User: The target is the RNA polymerase-binding protein DksA from Desulfonatronum.

Target sequence: MTHEQLDSFRRSLEELLAETTANVDRINSAIRDVVPSCADDNDRATLEAERRMLLLQADRERRLKREILLAFHRMDLGDYGSCESCGEAIDMRRLDVHPAARMCVQCMREIERGMEVDWARAGASYGRVWG

Starting minibinder sequence: RQRAIEAEARHIMVRAGRLIIDVRDRAPVTPRDARAVRRALDEVVDVYRRAERLGASDELLDQLAAVISKLRELLQ

Predicted structure:
Amino acid sequence: MTHEQLDSFRRSLEELLAETTANVDRINSAIRDVVPSCADDNDRATLEAERRMLLLQADRERRLKREILLAFHRMDLGDYGSCESCGEAIDMRRLDVHPAARMCVQCMREIERGMEVDWARAGASYGRVWG
Amino acid sequence: RQRAIEAEARHIMVRAGRLIIDVRDRAPVTPRDARAVRRALDEVVDVYRRAERLGASDELLDQLAAVISKLRELLQ
């Protein structure tokens, strides 16, 4: 990976970090504004569902923020763009779309295949947002 | 094993927190302070990765990430 390519990804991560930070702040403000003040059970259930959806959104944004911070550390160590599972280079196209990605597409596909086998037996979801 | 990594993470975060306060109170940040902050940053990232592999809660990982973010700010 060239210095120019690394600088480009660093800028993308900086922009994404600013965006995720702003998103978390905006979502936290929206959560504070969802105040159950009525006695109607239907209105309370609707507000609780909205609050749960906002909390899930905030969780996703915080997870992305964590991945961005780890990506900066990988850049500092000189191993940015290496798959954490197999050690092979992550495709530049994948990094263009997901600059905080930790695993190559091959390793992500193998994880998803293993989870598909377990679905029939456990009835549980192991699906996660890929990095 | 998960309880042990959580205790180690808390210990590391307390130590890093003391370092953050000490370095922030001094201006400008010295080269010695920068090295200490870099070492602390590496240590917190290491425990984050180990805790993540052991299935630590999102709450603990968020706390560790907050410490990572503060340490990075001191190096900028």
């Amino acid at each position: 990976m060239t210095h120019e390519q690394l600088d480009s990804f660093r800028r993308s991560l900086e922009e994404l970090l600013a965006e995720t930070t702003a998103n978390v702040d905006r979502i936290n403000s929206a959560i504070r504004d969802v105040v159950p003040s009525c006695a109607d059970d239907n209105d309370r259930a609707t507000l609780e569902a909205e609050r749960r959806m906002l909390l899930l959104q905030a969780d996703r944004e915080r997870r992305l923020k964590r991945e961005i911070l780890l990506a900066f550390h990988r850049m500092d160590l000189g191993d940015y763009g290496s798959c954490e599972s197999c050690g092979e280079a992550i495709d530049m196209r994948r990094l263009d779309v997901h600059p905080a990605a930790r695993m190559c597409v091959q390793c992500m596909r193998e994880i998803e295949r293993g989870m598909e086998v377990d679905w029939a037996r456990a009835g549980a979801s192991y699906g996660r947002v890929w990095g | 094993r998960q309880r042990a990594i959580e205790a180690e993470a808390r210990h590391i975060m307390v130590r890093a927190g003391r370092l953050i306060i000490d370095v922030r109170d001094r201006a400008p940040v010295t080269p010695r302070d920068a090295r200490a902050v870099r070492r602390a940053l590496d240590e917190v990232v290491d425990v984050y990765r180990r805790a993540e592999r052991l299935g630590a809660s999102d709450e603990l990982l968020d706390q560790l990430a907050a410490v990572i973010s503060k340490l990075r700010e001191l190096l900028q």

Model: All structures and binding effects here are computed predictions, not experimental measurements.

User: Would the binder variant Val45Thr/Ile68Tyr bind less well than the starting design?

Model: Yes, it is predicted to bind less well. Val45, on binder helix 2, rests against target His73, while Ile68, on helix 3, only grazes target Leu69. The variant has no reliable placement. Added polarity or added bulk could be responsible, but the swaps are not separated. The start remains the running best.

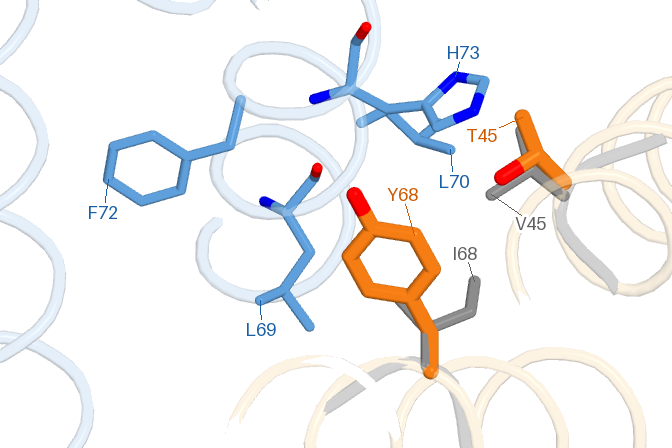
Val45Thr/Ile68Tyr overlaid on the earlier pose near target Leu69 and His73, with old side chains gray, new ones orange and target residues blue. These views use one predicted model apiece and draw its polar contacts as dashes; some don't hold up in repeat predictions, and the text doesn't count them.

User: Summarise the binding consequence of Leu61Gln.

Model: Greatly reduced binding is predicted. Leu61, on binder helix 3, lies against target Arg66, and with glutamine the binder's position becomes uncertain. Arginine has a hydrocarbon stem beneath its charged tip, which leucine probably suits better than a polar amide does.

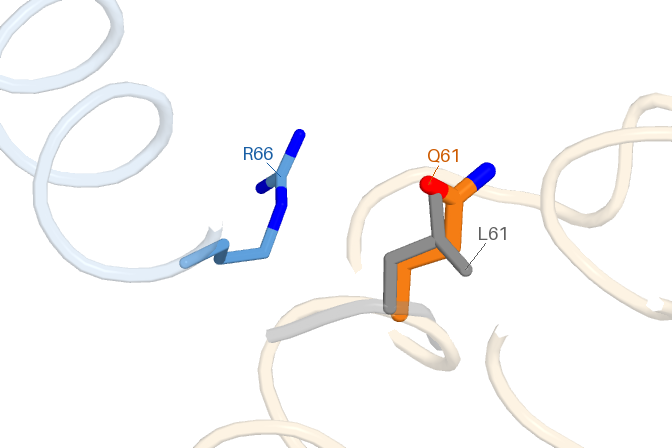
Leu61Gln overlaid on the earlier pose, beside target Arg66.

User: Give a verdict on Glu52Met: tighter, looser or the same?

Model: Much looser, by prediction. Glu52, on binder helix 2, forms a salt bridge with target Arg102 but also sits near the similarly charged target Glu67. Methionine is neutral and yields no dependable complex, suggesting that the attraction outweighs the repulsion.

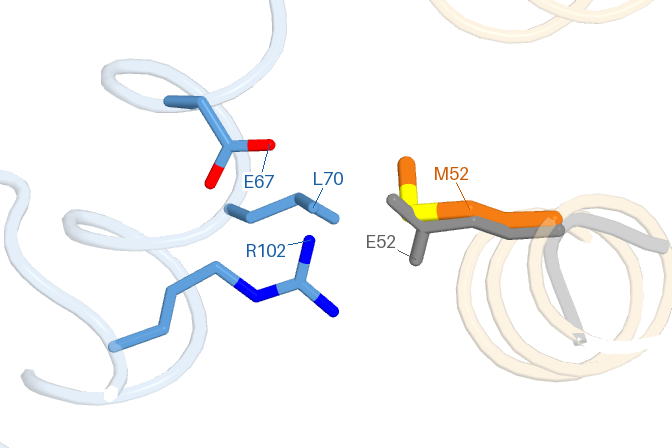
Glu52Met overlaid on the earlier pose, with target Glu67, Leu70 and Arg102.

User: Is Tyr48Gln affinity-enhancing, affinity-reducing or neutral?

Model: It is computed to be strongly affinity-reducing. Tyr48, on binder helix 2, hydrogen-bonds to target Arg66 and nestles against target Arg66 and Leu70. The variant finds no convincing fit. Glutamine can hydrogen-bond too, but probably lacks the ring's reach and broad surface.

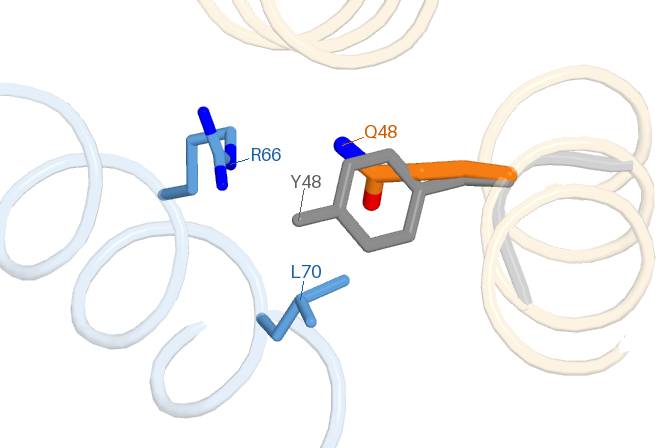
Tyr48Gln overlaid on the earlier pose, with target Arg66 and Leu70.

User: Would Arg38Tyr disrupt binding?

Model: Yes, severe disruption is predicted. Arg38, on binder helix 2, makes a salt bridge with target Asp76. Tyrosine cannot supply the positive charge, which may be why no clear binding arrangement emerges.

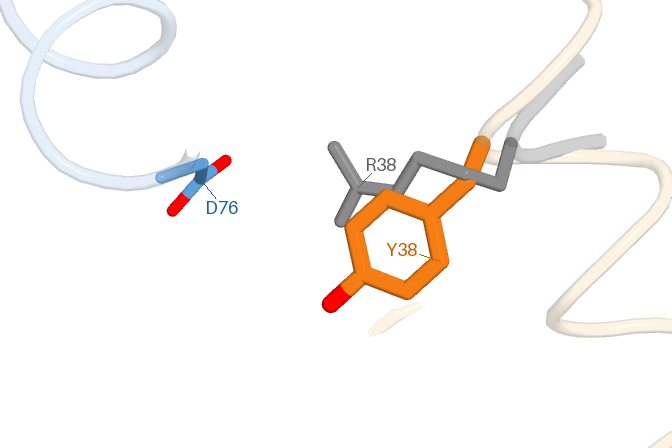
Arg38Tyr beside target Asp76.

User: How would Arg49Tyr change engagement with the target?

Model: It strengthens predicted engagement. Arg49, on binder helix 2, holds a positive charge near target Arg74. Tyrosine instead settles against target Leu70 and Glu84 and hydrogen-bonds to the latter. Both the relief of repulsion and the new contacts plausibly help. This variant becomes the running best.

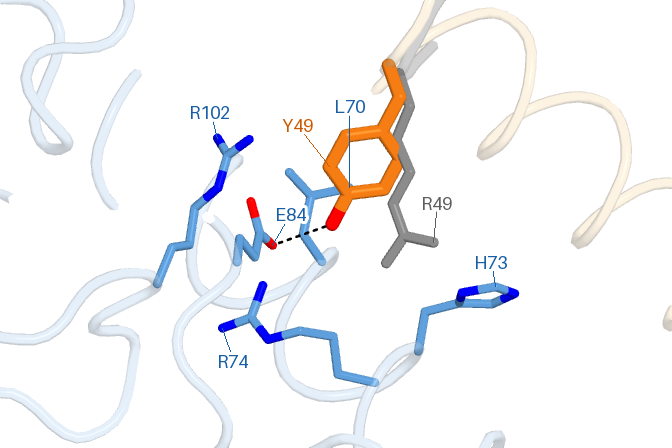
Arg49Tyr among target Leu70, Arg74 and Glu84.

User: Would Ser69Glu bind less well than the running best?

Model: No, it is expected to bind better. Ser69, on binder helix 3, touches target Leu69. Glutamate keeps that contact and adds a salt bridge with target Lys65, the likely source of the gain. The running best now carries Arg49Tyr/Ser69Glu.

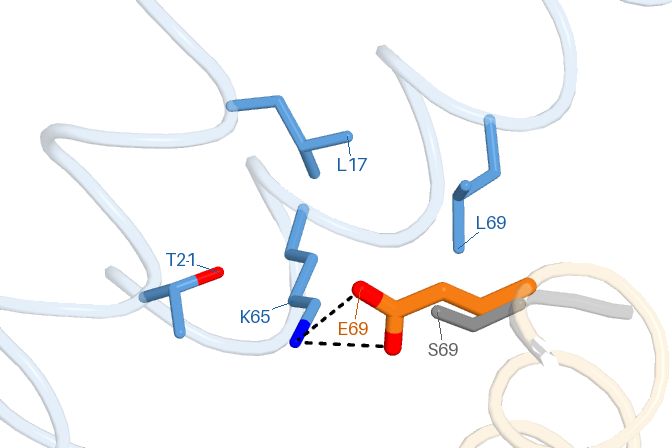
Ser69Glu with target Lys65 and Leu69.

User: Sum up what Arg72Gln does to binding.

Model: Predicted binding falls sharply. Arg72, on binder helix 3, leans on target Phe72 and pairs with target Asp76, though it lies near the positive target Arg10. With glutamine, the binder cannot be placed reliably. Removing the repulsion apparently cannot make up for a smaller side chain with no salt bridge.

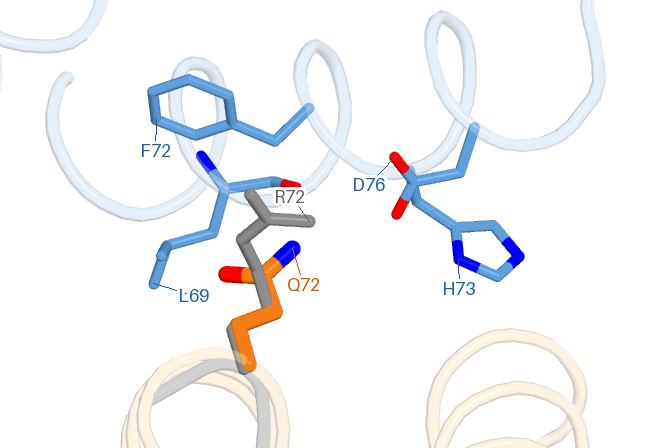
Arg72Gln overlaid on the earlier pose, near target Phe72 and Asp76.

User: Is binding tighter, looser or the same with Tyr49Arg/Glu69Asp?

Model: Far looser in the prediction, with no trustworthy bound structure. The binder gives up the tyrosine that meets target Leu70 and Glu84, and shortens the acid that reaches target Lys65. Arginine has already fared worse than tyrosine at binder position 49, but this pair cannot show each swap's share.

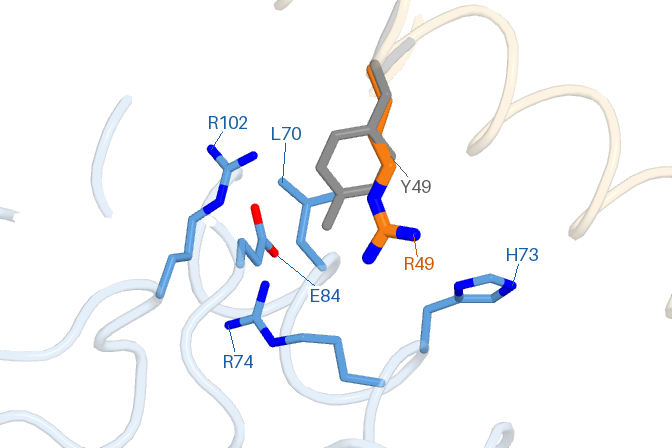
Tyr49Arg with target Leu70, Arg74 and Glu84.

User: Categorise the effect of Ala65Gln/Glu69Asp on affinity.

Model: Strongly affinity-reducing, as modelled. Ala65, on binder helix 3, tucks against target Arg66, while binder Glu69 pairs with target Lys65. The variant's placement is unresolved. Glutamine may crowd a snug site, but the shorter acid could equally account for the loss.

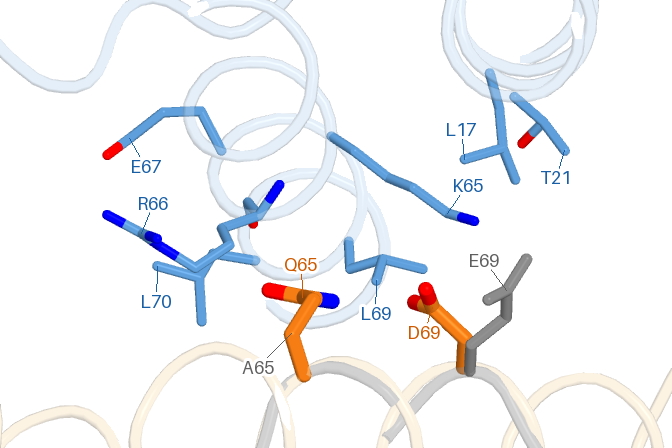
Ala65Gln/Glu69Asp overlaid on the earlier pose, near target Lys65, Arg66 and Leu69.

User: Would Val45Leu disrupt binding?

Model: Yes, predicted binding suffers badly. Leucine still touches target His73, as valine does. Elsewhere, however, binder Tyr49 loses its hydrogen bond and packing with target Glu84, and binder Asp58 loses its salt bridge with target Arg63. The larger side chain may shift how the binder sits.

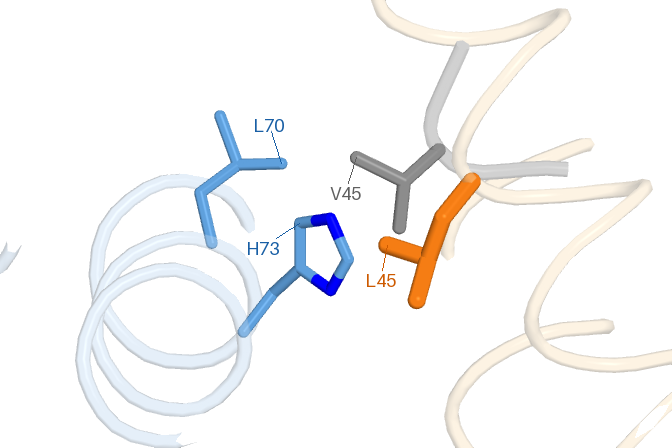
Val45Leu beside target Leu70 and His73.

User: How would Tyr48Leu/Asp62Gln change engagement?

Model: It weakens modelled engagement. Binder Leu48 still lies against target Arg66 and Leu70 but lacks tyrosine's hydrogen bond. On binder helix 3, Gln62 still touches target Arg62 but loses aspartate's salt bridges with target Arg62 and Arg66. The bridge from binder Arg38 to target Asp76 also goes. These polar losses probably matter, though neither swap can be singled out.

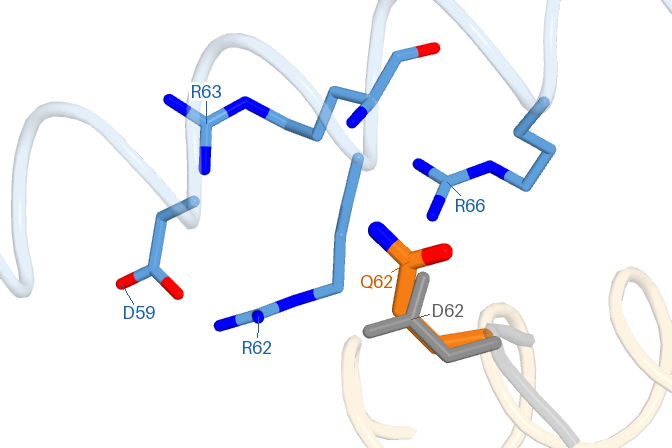
Asp62Gln among target Arg62, Arg63 and Arg66.

User: Would Arg1Ser/Arg72Tyr bind less well than the running best?

Model: No, better binding is predicted. Binder position 1, in a loop, has no lasting target contact with either side chain. Binder Tyr72 trades arginine's salt bridge for packing and a hydrogen bond with target Asp76, keeps contact with target Phe72, and hydrogen-bonds to the backbone of target His73. It also removes the positive charge near target Arg10. The contacts point to tyrosine, although neither swap is tried alone. Both join the running best.

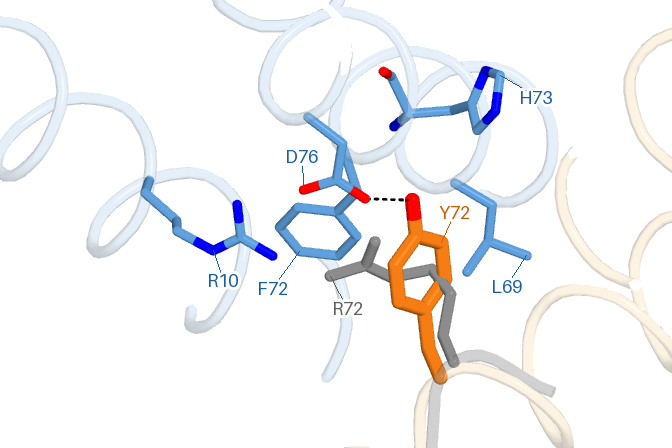
Arg72Tyr with target Arg10, Phe72, His73 and Asp76.

User: Summarise the binding consequence of Glu69Asp alone.

Model: Greatly reduced binding is computed. Like glutamate, aspartate pairs with target Lys65 and touches target Leu69. Binder Tyr49 gains a hydrogen bond to target Arg74 but loses its packing with target Glu84, and binder Tyr72 no longer rests against target Asp76. The shorter acid may pull the binder out of position, but the contacts do not fully explain so large a drop.

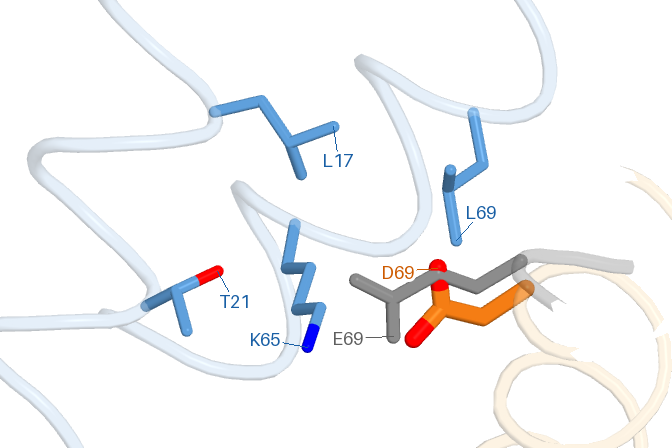
Glu69Asp with target Lys65 and Leu69.

User: What is the verdict on Ala65Gln/Tyr72Arg: tighter, looser or the same?

Model: Much looser binding is expected, and no dependable complex emerges. The binder replaces the small alanine against target Arg66 and the tyrosine that hydrogen-bonds to target His73 and Asp76. Either swap could hurt. Ala65Gln appears only alongside other swaps, so its own cost is uncertain.

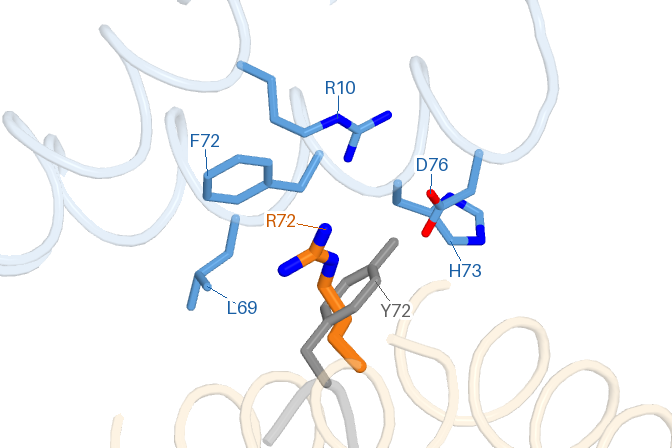
Tyr72Arg with target Arg10, Phe72, His73 and Asp76.

User: Does Leu61Trp enhance affinity, reduce it or leave it alone?

Model: It greatly reduces predicted affinity. Leucine fits against target Arg66, whereas tryptophan leaves the binder without a well-defined position. Since glutamine also fares poorly here, the site seems to need moderate size as well as a nonpolar surface.

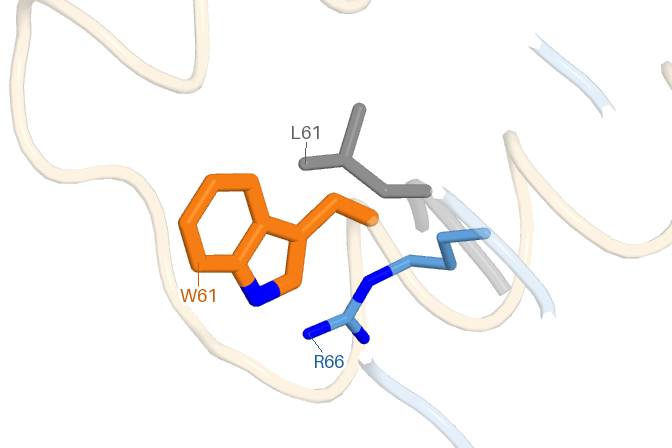
Leu61Trp beside target Arg66.

User: Which design is best overall?

Model: The one carrying Arg1Ser/Arg49Tyr/Ser69Glu/Arg72Tyr. It is predicted to bind far better than the start, with a confidently modelled interface.

Its sequence: SQRAIEAEARHIMVRAGRLIIDVRDRAPVTPRDARAVRRALDEVVDVYYRAERLGASDELLDQLAAVIEKLYELLQ

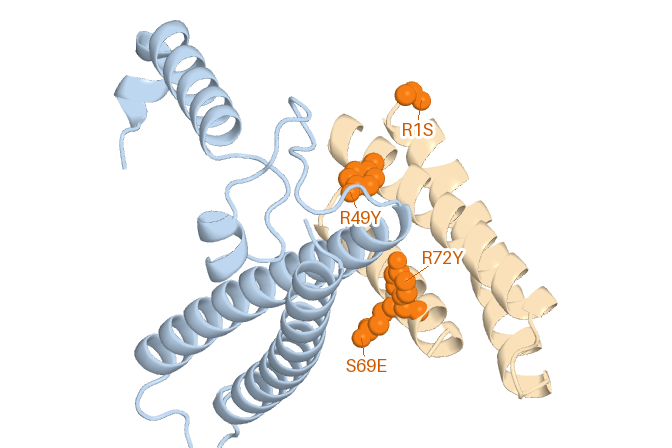
The whole final complex, with the target pale blue, the binder pale orange and side chains that differ from the start as orange spheres.

User: What does this target want from a binder?

Model: The predictions favor acids facing the target's basic residues: binder Glu52 with target Arg102, binder Asp58 with target Arg63 and Arg66, binder Asp62 with target Arg62 and Arg66, and binder Glu69 with target Lys65. Binder Arg38 supplies the opposite pairing, with target Asp76.

They also favor tyrosines at binder positions 48, 49 and 72, each combining packing with hydrogen bonding. At 49 and 72, tyrosine avoids placing a positive charge near target Arg74 and Arg10. Compact nonpolar side chains complete the fit: binder Leu61 and Ala65 against target Arg66, and binder Val45 against target His73, which also hydrogen-bonds with binder Asp42.

On the binder, the predictions argue against removing the charge at 38 or 52, adding bulk at 45 or 61, putting glutamine at 48, 61 or 72, and shortening Glu69. Even a swap that keeps its own contacts can cost others across the interface.